Designing a nanobody against an Anatilimnocola protein

The target is a gamma-butyrobetaine hydroxylase-like N-terminal domain-containing protein from Anatilimnocola, possibly just one domain of it. Its site combines two strand segments, the loops beside them and one helix residue. All structures and outcomes here are computed predictions, and none comes from an experiment.

Target sequence: MSADFATIPPQSVRRDHSAGVLHIAWHDGLAAAVKYPLVRVACSCARCVDEVTGKRLIDITDIDPLVIAQELQGVGSYAIRIQWSDGHNTGLYTWPQLRALSESSVA

Starting nanobody: QVQLVESGGGSVQAGGSLRLSCAASGYTSSDYNVAWFRQAPGKGDERVAVIRTSDGTTNYADSVKGRFTISQDNAKNTVYLQMNSLKPEDTALYYCASWGFESPDELRANWGQGTQVTVSS

Structure prediction before any mutation:
């Protein structure tokens, strides 16, 4: 099961505004509560990552520490988009990206 | 609460056909994805095919393209996997999963128990 998590959706993704976290749970039992600024700074869109070099164009100091995920939207069969309170809405979070974020938050 | 029940598995000779069904209940939205996965002995899970129920968009693993077809019957809340030209390599436990937003705050995935497909040479 572990090798195919890239194609397997998370068991759940839930916004928790009172704690300021995105809860992500996986079928194999991994569960993470990731602070919204950490989710926001992990965006991979062209405004956040240079598409030629792969270098991140933002870091945590660029992110409003009170940023909130205002909406989650499904994208195709492979990702979600997050509407952020700072106006950013161009980022996709694929299942592998959400898994990596979950693993790094519990490490 | 979403529940998924698979059926249609069994044994078949190479070159044969089977049709799997994934019957669903408990959906609160018309926009969700249903996928078939398979787990062969000693191998990890492979996503075989997926359909988005709202617009019928499909995608397939390269290993099954041209041989398998995913489809839906929304009146019955059922997704099908038509498997043609079966090979011994297709032997696996086949299971369906669905995911979508159960509320504006939460995306959830649900899993069936699986149905065995055995293809003998």
């Amino acid at each position: 099961m572990s090798a195919d998590f890239a194609t397997i959706p998370p068991q759940s993704v839930r916004r928790d505004h009172s704690a300021g976290v995105l809860h992500i749970a996986w079928h194999d039992g991994l569960a993470a509560a990731v602070k919204y600024p950490l989710v926001r700074v992990a965006c991979s869109c062209a405004r956040c990552v240079d598409e030629v070099t792969g270098k991140r164009l933002i870091d945590i100091t660029d992110i409003d520490p009170l940023v909130i995920a205002q909406e989650l939207q499904g994208v195709g069969s492979y990702a979600i988009r997050i509407q952020w309170s700072d106006g950013h809405n161009t980022g996709l979070y694929t299942w592998p990206q959400l898994r990596a974020l979950s693993e790094s938050s519990v490490a | 609460q979403v529940q998924l029940v698979e059926s249609g598995g069994g044994s078949v000779q190479a070159g044969g056909s089977l049709r799997l069904s994934c019957a669903a209940s408990g959906y609160t939205s018309s926009d969700y994805n249903v996928a078939w996965f398979r787990q062969a002995p000693g191998k990890g899970d492979e996503r075989v095919a997926v359909i988005r129920t709202s617009d019928g968009t499909t995608n397939y693993a390269d290993s099954v393209k041209g041989r398998f077809t995913i489809s839906q019957d929304n009146a019955k809340n059922t997704v099908y996997l038509q498997m043609n030209s079966l090979k011994p390599e297709d032997t696996a436990l086949y299971y369906c999963a669905s995911w979508g937003f159960e509320s504006p705050d939460e995306l959830r995935a649900n899993w069936g128990q699986g149905t065995q497909v055995t293809v003998s040479s």

Residues are numbered sequentially along each chain, without an antibody numbering scheme. The binder's CDR3 pairs backbone to backbone with target Q11, V13 and R15 and also reaches L72, Q73 and G74. CDR1, CDR2 and framework residues meet the loops around target I8, H27 and S77. Every mutation is in the binder, and each mutant is compared with the parent sequence, the best design so far.

Problem: What does P104→L do in CDR3?

Solution: It is predicted to weaken binding greatly. The backbone of P104 hydrogen-bonds to target R15, whereas the mutant has no reliable pose. Proline's ring restricts the backbone and may hold this loop in shape.

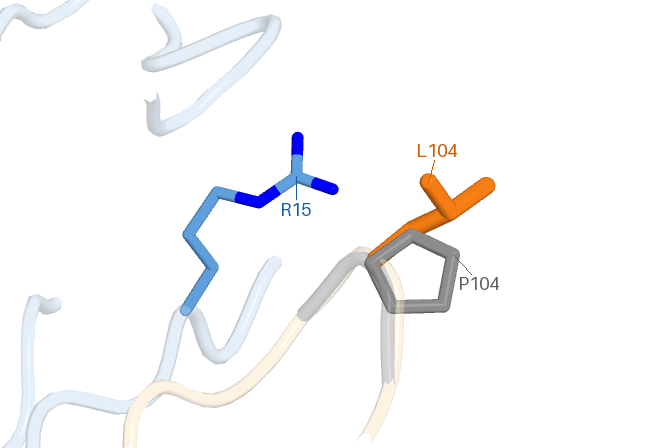
P104→L near target R15, with the old side chain gray, the new one orange and target residues blue. Dashes in these pictures mark polar contacts in a single prediction; some don't hold up in repeat predictions, and the text doesn't count them.

Problem: How does W99→F + E106→N + A109→V fare in CDR3?

Solution: The mutant is far inferior by the score. In the parent sequence, W99 touches target P9, S77 and W95, E106 lies against R14, and A109 pairs with Q11. The mutant cannot be placed with confidence, and no single mutation can be blamed.

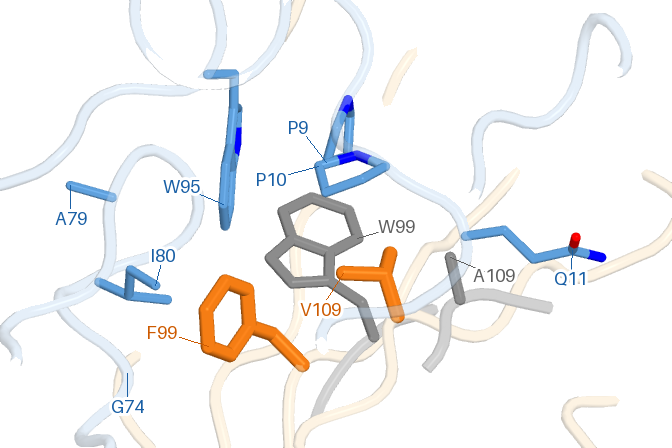
W99→F and A109→V amid target P9, P10, Q11 and W95.

Problem: What follows from L107→W, also in CDR3?

Solution: Predicted binding weakens sharply. L107 rests on target V13 and shares a backbone hydrogen bond with it. Tryptophan yields no dependable pose, perhaps because its double ring is too bulky beside the paired strands.

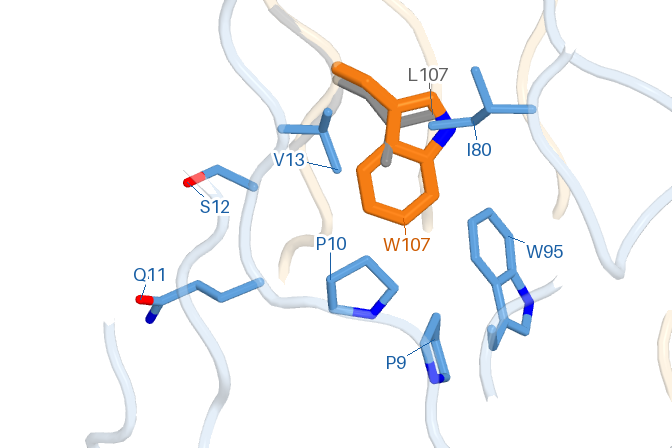
L107→W with target P10, V13, I80 and W95.

Problem: And W99→Y by itself?

Solution: It is inferior by the score. Tyrosine touches target P9, S77 and W95 just as tryptophan does, and binder F37 and R47 gain contact with T7. These contacts do not explain the decline, though a smaller, more polar ring may fill the space less well.

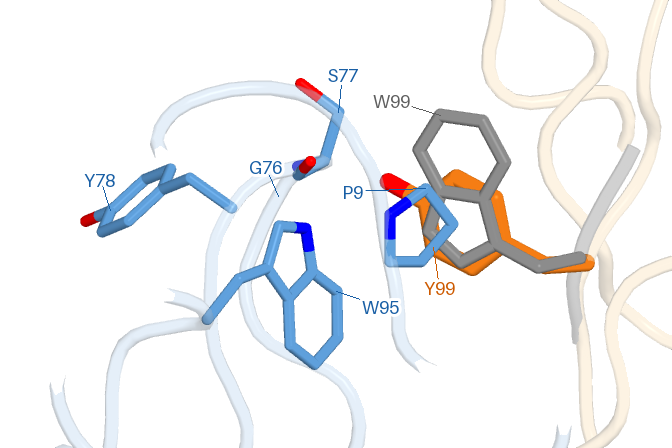
W99→Y beside target P9, S77 and W95.

Problem: What happens with V50→G + F101→A + D105→Q, spanning CDR2 and CDR3?

Solution: A large weakening of binding is predicted, and the pose becomes uncertain. V50 ordinarily meets target S77, F101 covers L72, Q73 and G74, and D105 forms a salt bridge and a backbone hydrogen bond with R15. Two nonpolar side chains shrink and a charge disappears together, so their effects cannot be separated.

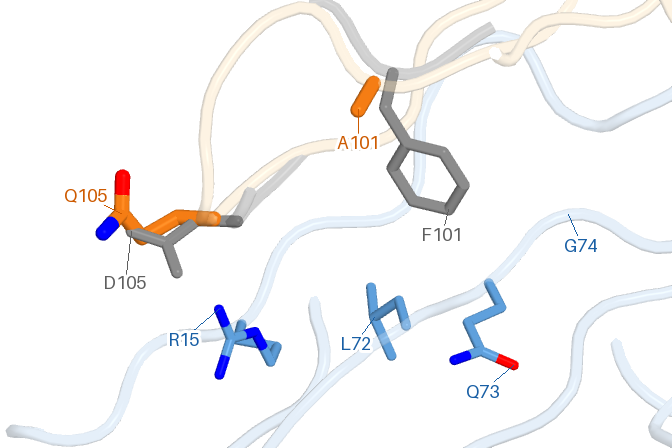
D105→Q and F101→A near target R15, L72, Q73 and G74.

Problem: How does R52→P + F101→Y + L107→A, in the same two loops, compare?

Solution: By the score it is much inferior, with no trustworthy pose. R52 has no stable target contact to lose, but proline could distort CDR2. The new hydroxyl near target L72 to G74, or the lost bulk against V13, could also be responsible.

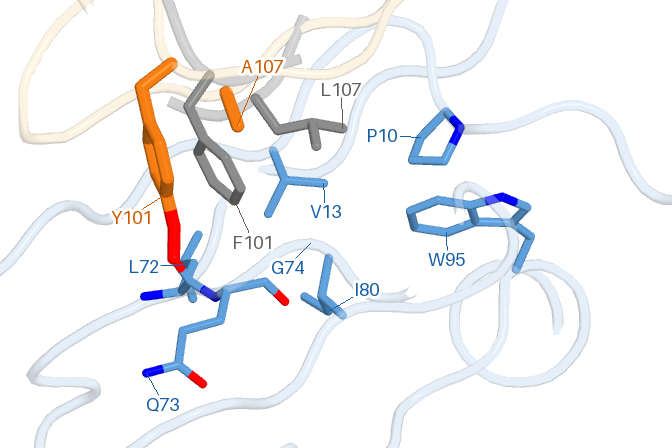
F101→Y and L107→A with target V13, L72, Q73 and G74.

Problem: What does D105→Q do alone?

Solution: It is predicted to weaken binding. Glutamine is longer than aspartate and neutral, so it cannot keep the salt bridge to target R15. With the pose unresolved, either length or charge could be the cause.

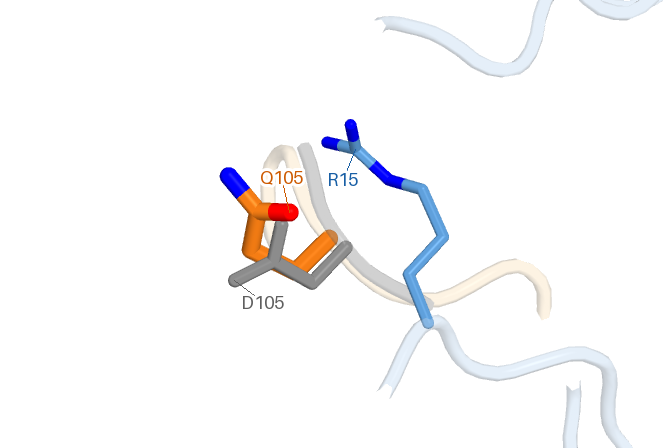
D105→Q next to target R15.

Problem: What about F101→T in CDR3?

Solution: This mutant is markedly inferior by the score. Phenylalanine lies across target L72, Q73 and G74, while threonine gives no convincing pose. Its short, branched side chain may suit this loop poorly, but that remains a guess.

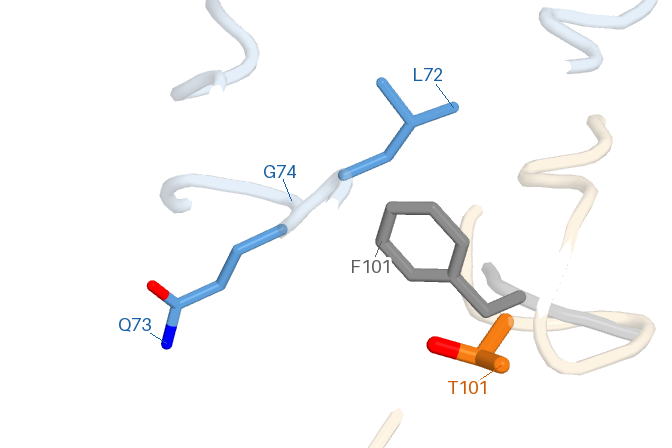
F101→T beside target L72, Q73 and G74.

Problem: What comes of N33→Y + D105→S + L107→F, in CDR1 and CDR3?

Solution: The combination is predicted to strengthen binding and becomes the parent sequence. Where N33 touches only target S77, Y33 adds packing on G76 and a hydrogen bond to its backbone. F107 keeps leucine's contacts with V13 and extends to P9, P10, S12 and W95, a largely nonpolar patch suited to a flat ring. S105 gives up the salt bridge and backbone bond to R15 and only grazes the target.

Elsewhere, binder F37 and R47 reach target T7, and F101 reaches I80. Binder V50 leaves S77, and the hydrogen bonds from P104 to R15 and from R47 to the S77 backbone disappear. The two new rings plausibly outweigh these losses, although the credit belongs to the set.

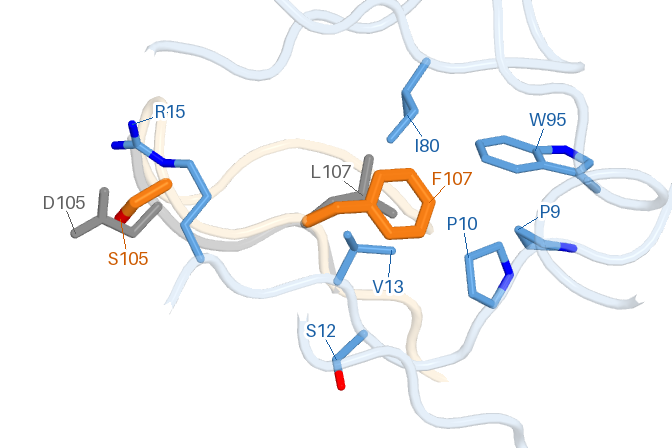
L107→F and D105→S among target P9, P10, V13, R15 and W95.

Problem: What is the effect of Y33→L in CDR1?

Solution: Leucine is inferior by the score. It still touches target S77 but loses both the packing and the hydrogen bond at G76. Glycine leaves its backbone exposed, and tyrosine seems to have the reach and polar tip to use it.

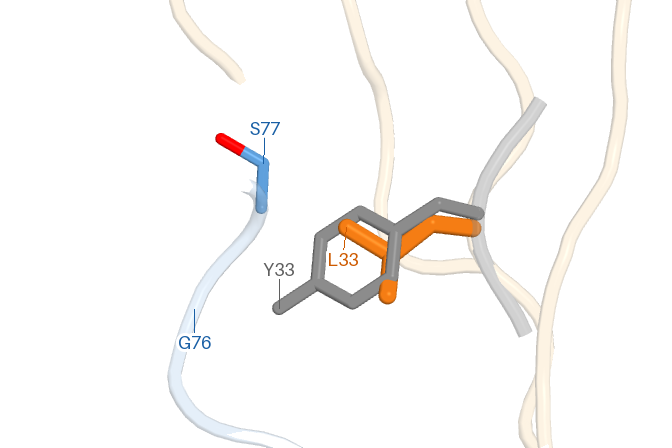
Y33→L by target G76 and S77.

Problem: How does A109→S fare in CDR3?

Solution: It is superior by the score and is carried forward. Serine preserves the backbone pairing with target Q11 and trades alanine's packing there for a hydrogen bond to the backbone of P10. A hydroxyl probably helps by adding a polar contact with very little bulk.

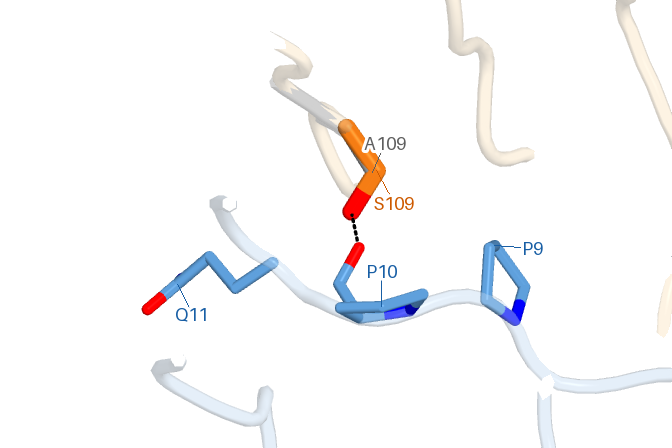
A109→S with target P9, P10 and Q11.

Problem: And S109→R at the same position?

Solution: Binding is predicted to weaken severely. Serine's bonds to target P10 and Q11 give way to an uncertain pose. There may be too little room for a long, charged side chain where the backbones meet.

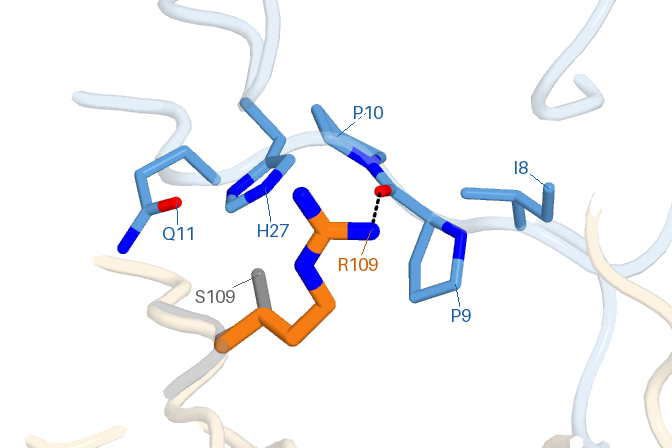
S109→R near target P9, P10, Q11 and H27.

Problem: What does Y33→Q + S105→L + S109→H do across CDR1 and CDR3?

Solution: The score rates it far inferior, and no firm pose emerges. The ring against target G76 and S77 is removed, while larger residues replace the serines near R15 and P10. Crowding at 109 would agree with the arginine result, but this mutant does not isolate it.

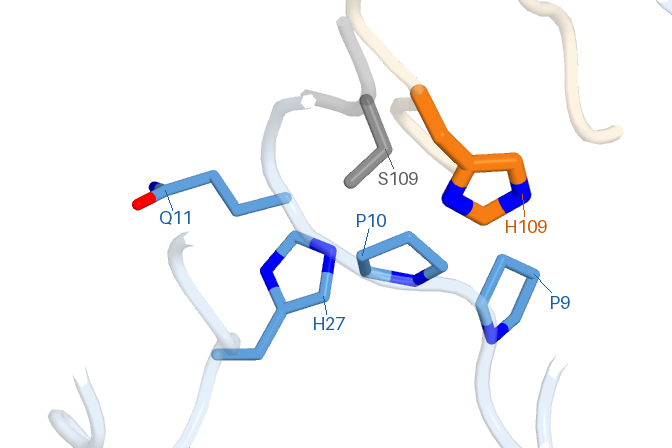
S109→H beside target P9, P10, Q11 and H27.

Problem: What results from W99→S in CDR3?

Solution: The prediction is for much weaker binding. W99 sits against target P9 and S77 in this parent sequence, and serine leaves the binder without a reliable placement. Together with the milder decline for tyrosine, this suggests that the position needs a broad ring.

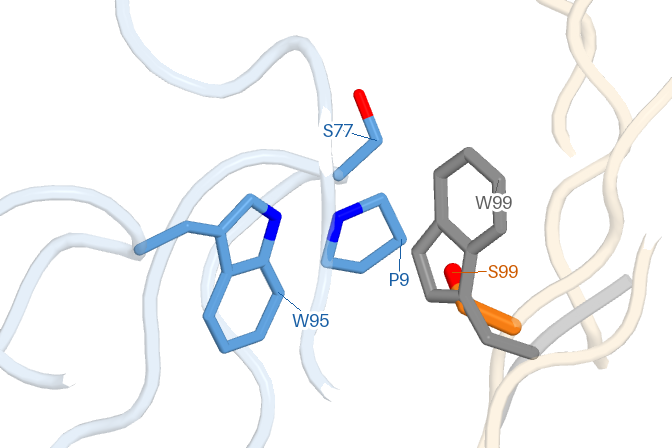
W99→S with target P9, S77 and W95.

Problem: How does F101→E compare?

Solution: It is essentially level by the score, so the parent sequence stays. Glutamate keeps none of phenylalanine's steady contacts with target L72, Q73, G74 and I80. Binder F37 shifts from T7 to P9, and Y33 loses its bond to G76, while hydrogen bonds form from R47 to S77 and from S105 to R15. These may compensate. The ring is evidently dispensable here, and the contacts do not explain why threonine fares so differently in the starting design.

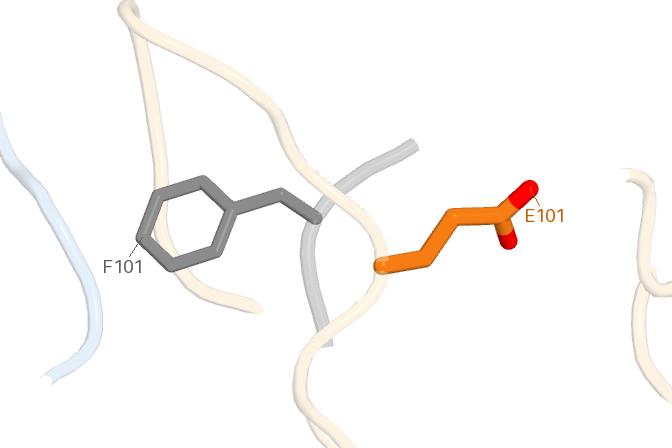
F101→E, with the earlier binder overlaid on the new pose and no target residue near enough to be drawn.

Problem: What does E106→N do on its own in CDR3?

Solution: Predicted binding strengthens, and this mutant becomes the parent sequence. Glutamate lies against target R14 without a salt bridge, whereas asparagine only brushes V13 and R14. Neighbouring binder S105 now packs on target L72 and hydrogen-bonds to its backbone. The benefit may therefore be indirect, with a shorter, neutral residue letting the loop settle.

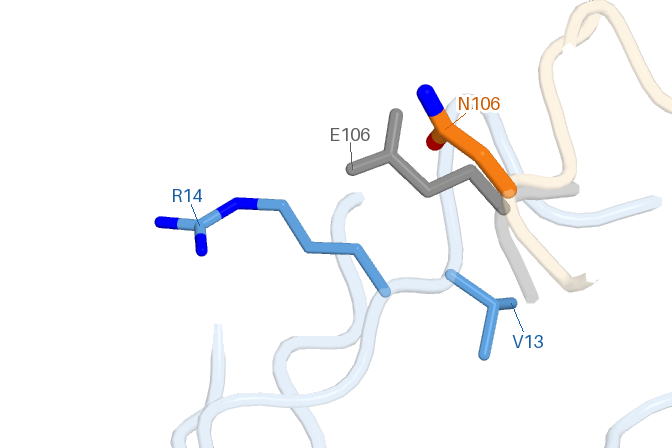
E106→N near target V13 and R14.

Problem: What about R108→I in the same loop?

Solution: The mutant is inferior by the score. Both side chains merely skim target Q11 and S12, with isoleucine also near R14. Binder F101 gains contact with I80, and N106 with R14 and R15. However, binder D45 leaves target I8, and S105 loses its packing on R15 and its bond to L72. A residue with little contact of its own may still position its neighbours.

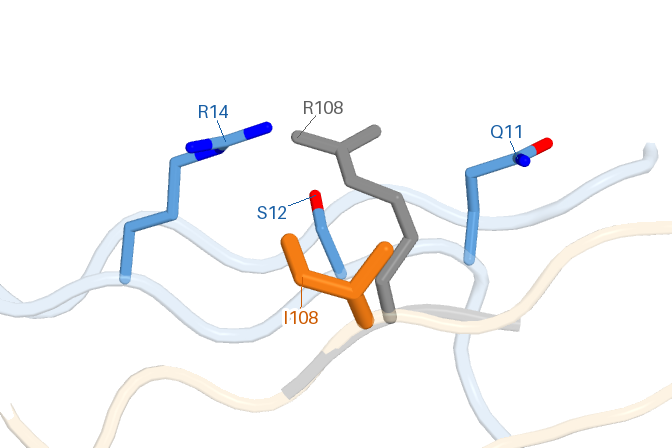
R108→I with target Q11, S12 and R14.

The best design overall carries N33→Y + D105→S + E106→N + L107→F + A109→S. It is far superior to the start by the score, and its interface is predicted with confidence.

Final nanobody: QVQLVESGGGSVQAGGSLRLSCAASGYTSSDYYVAWFRQAPGKGDERVAVIRTSDGTTNYADSVKGRFTISQDNAKNTVYLQMNSLKPEDTALYYCASWGFESPSNFRSNWGQGTQVTVSS

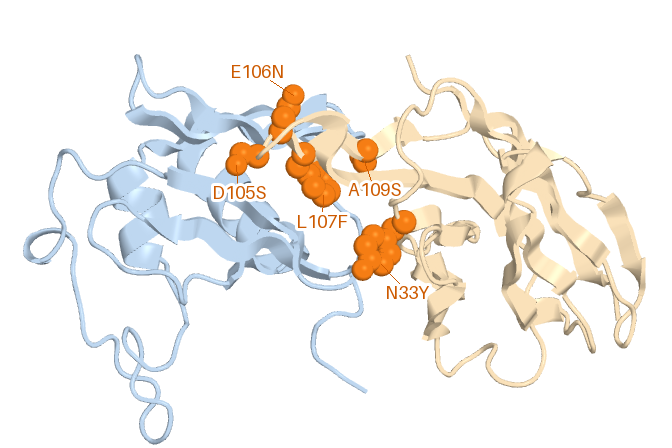
The whole final complex, with the target pale blue, the binder pale orange and the changed side chains as orange spheres.

For this target, the predictions favor a CDR3 that pairs with the backbone of Q11 and V13 and covers the nearby nonpolar surface. That means tryptophan at binder 99 against target P9 and S77, and phenylalanine at 107 against P9, P10, V13 and W95, though the latter is only tested in combination. Tyrosine at 33 and serine at 109 suit the backbone at target G76 and P10, respectively. Short, polar residues at 105 and 106 accompany a hydrogen bond to target L72, and the R15 salt bridge is not essential. Framework F37, D45, R47 and W111 complete the interface around target T7, I8, H27 and S77.

The predictions also favor keeping binder P104 and R108, while 101 accepts phenylalanine or glutamate. They argue against smaller residues at 99, threonine at 101, glutamine at 105, tryptophan at 107 and long side chains at 109.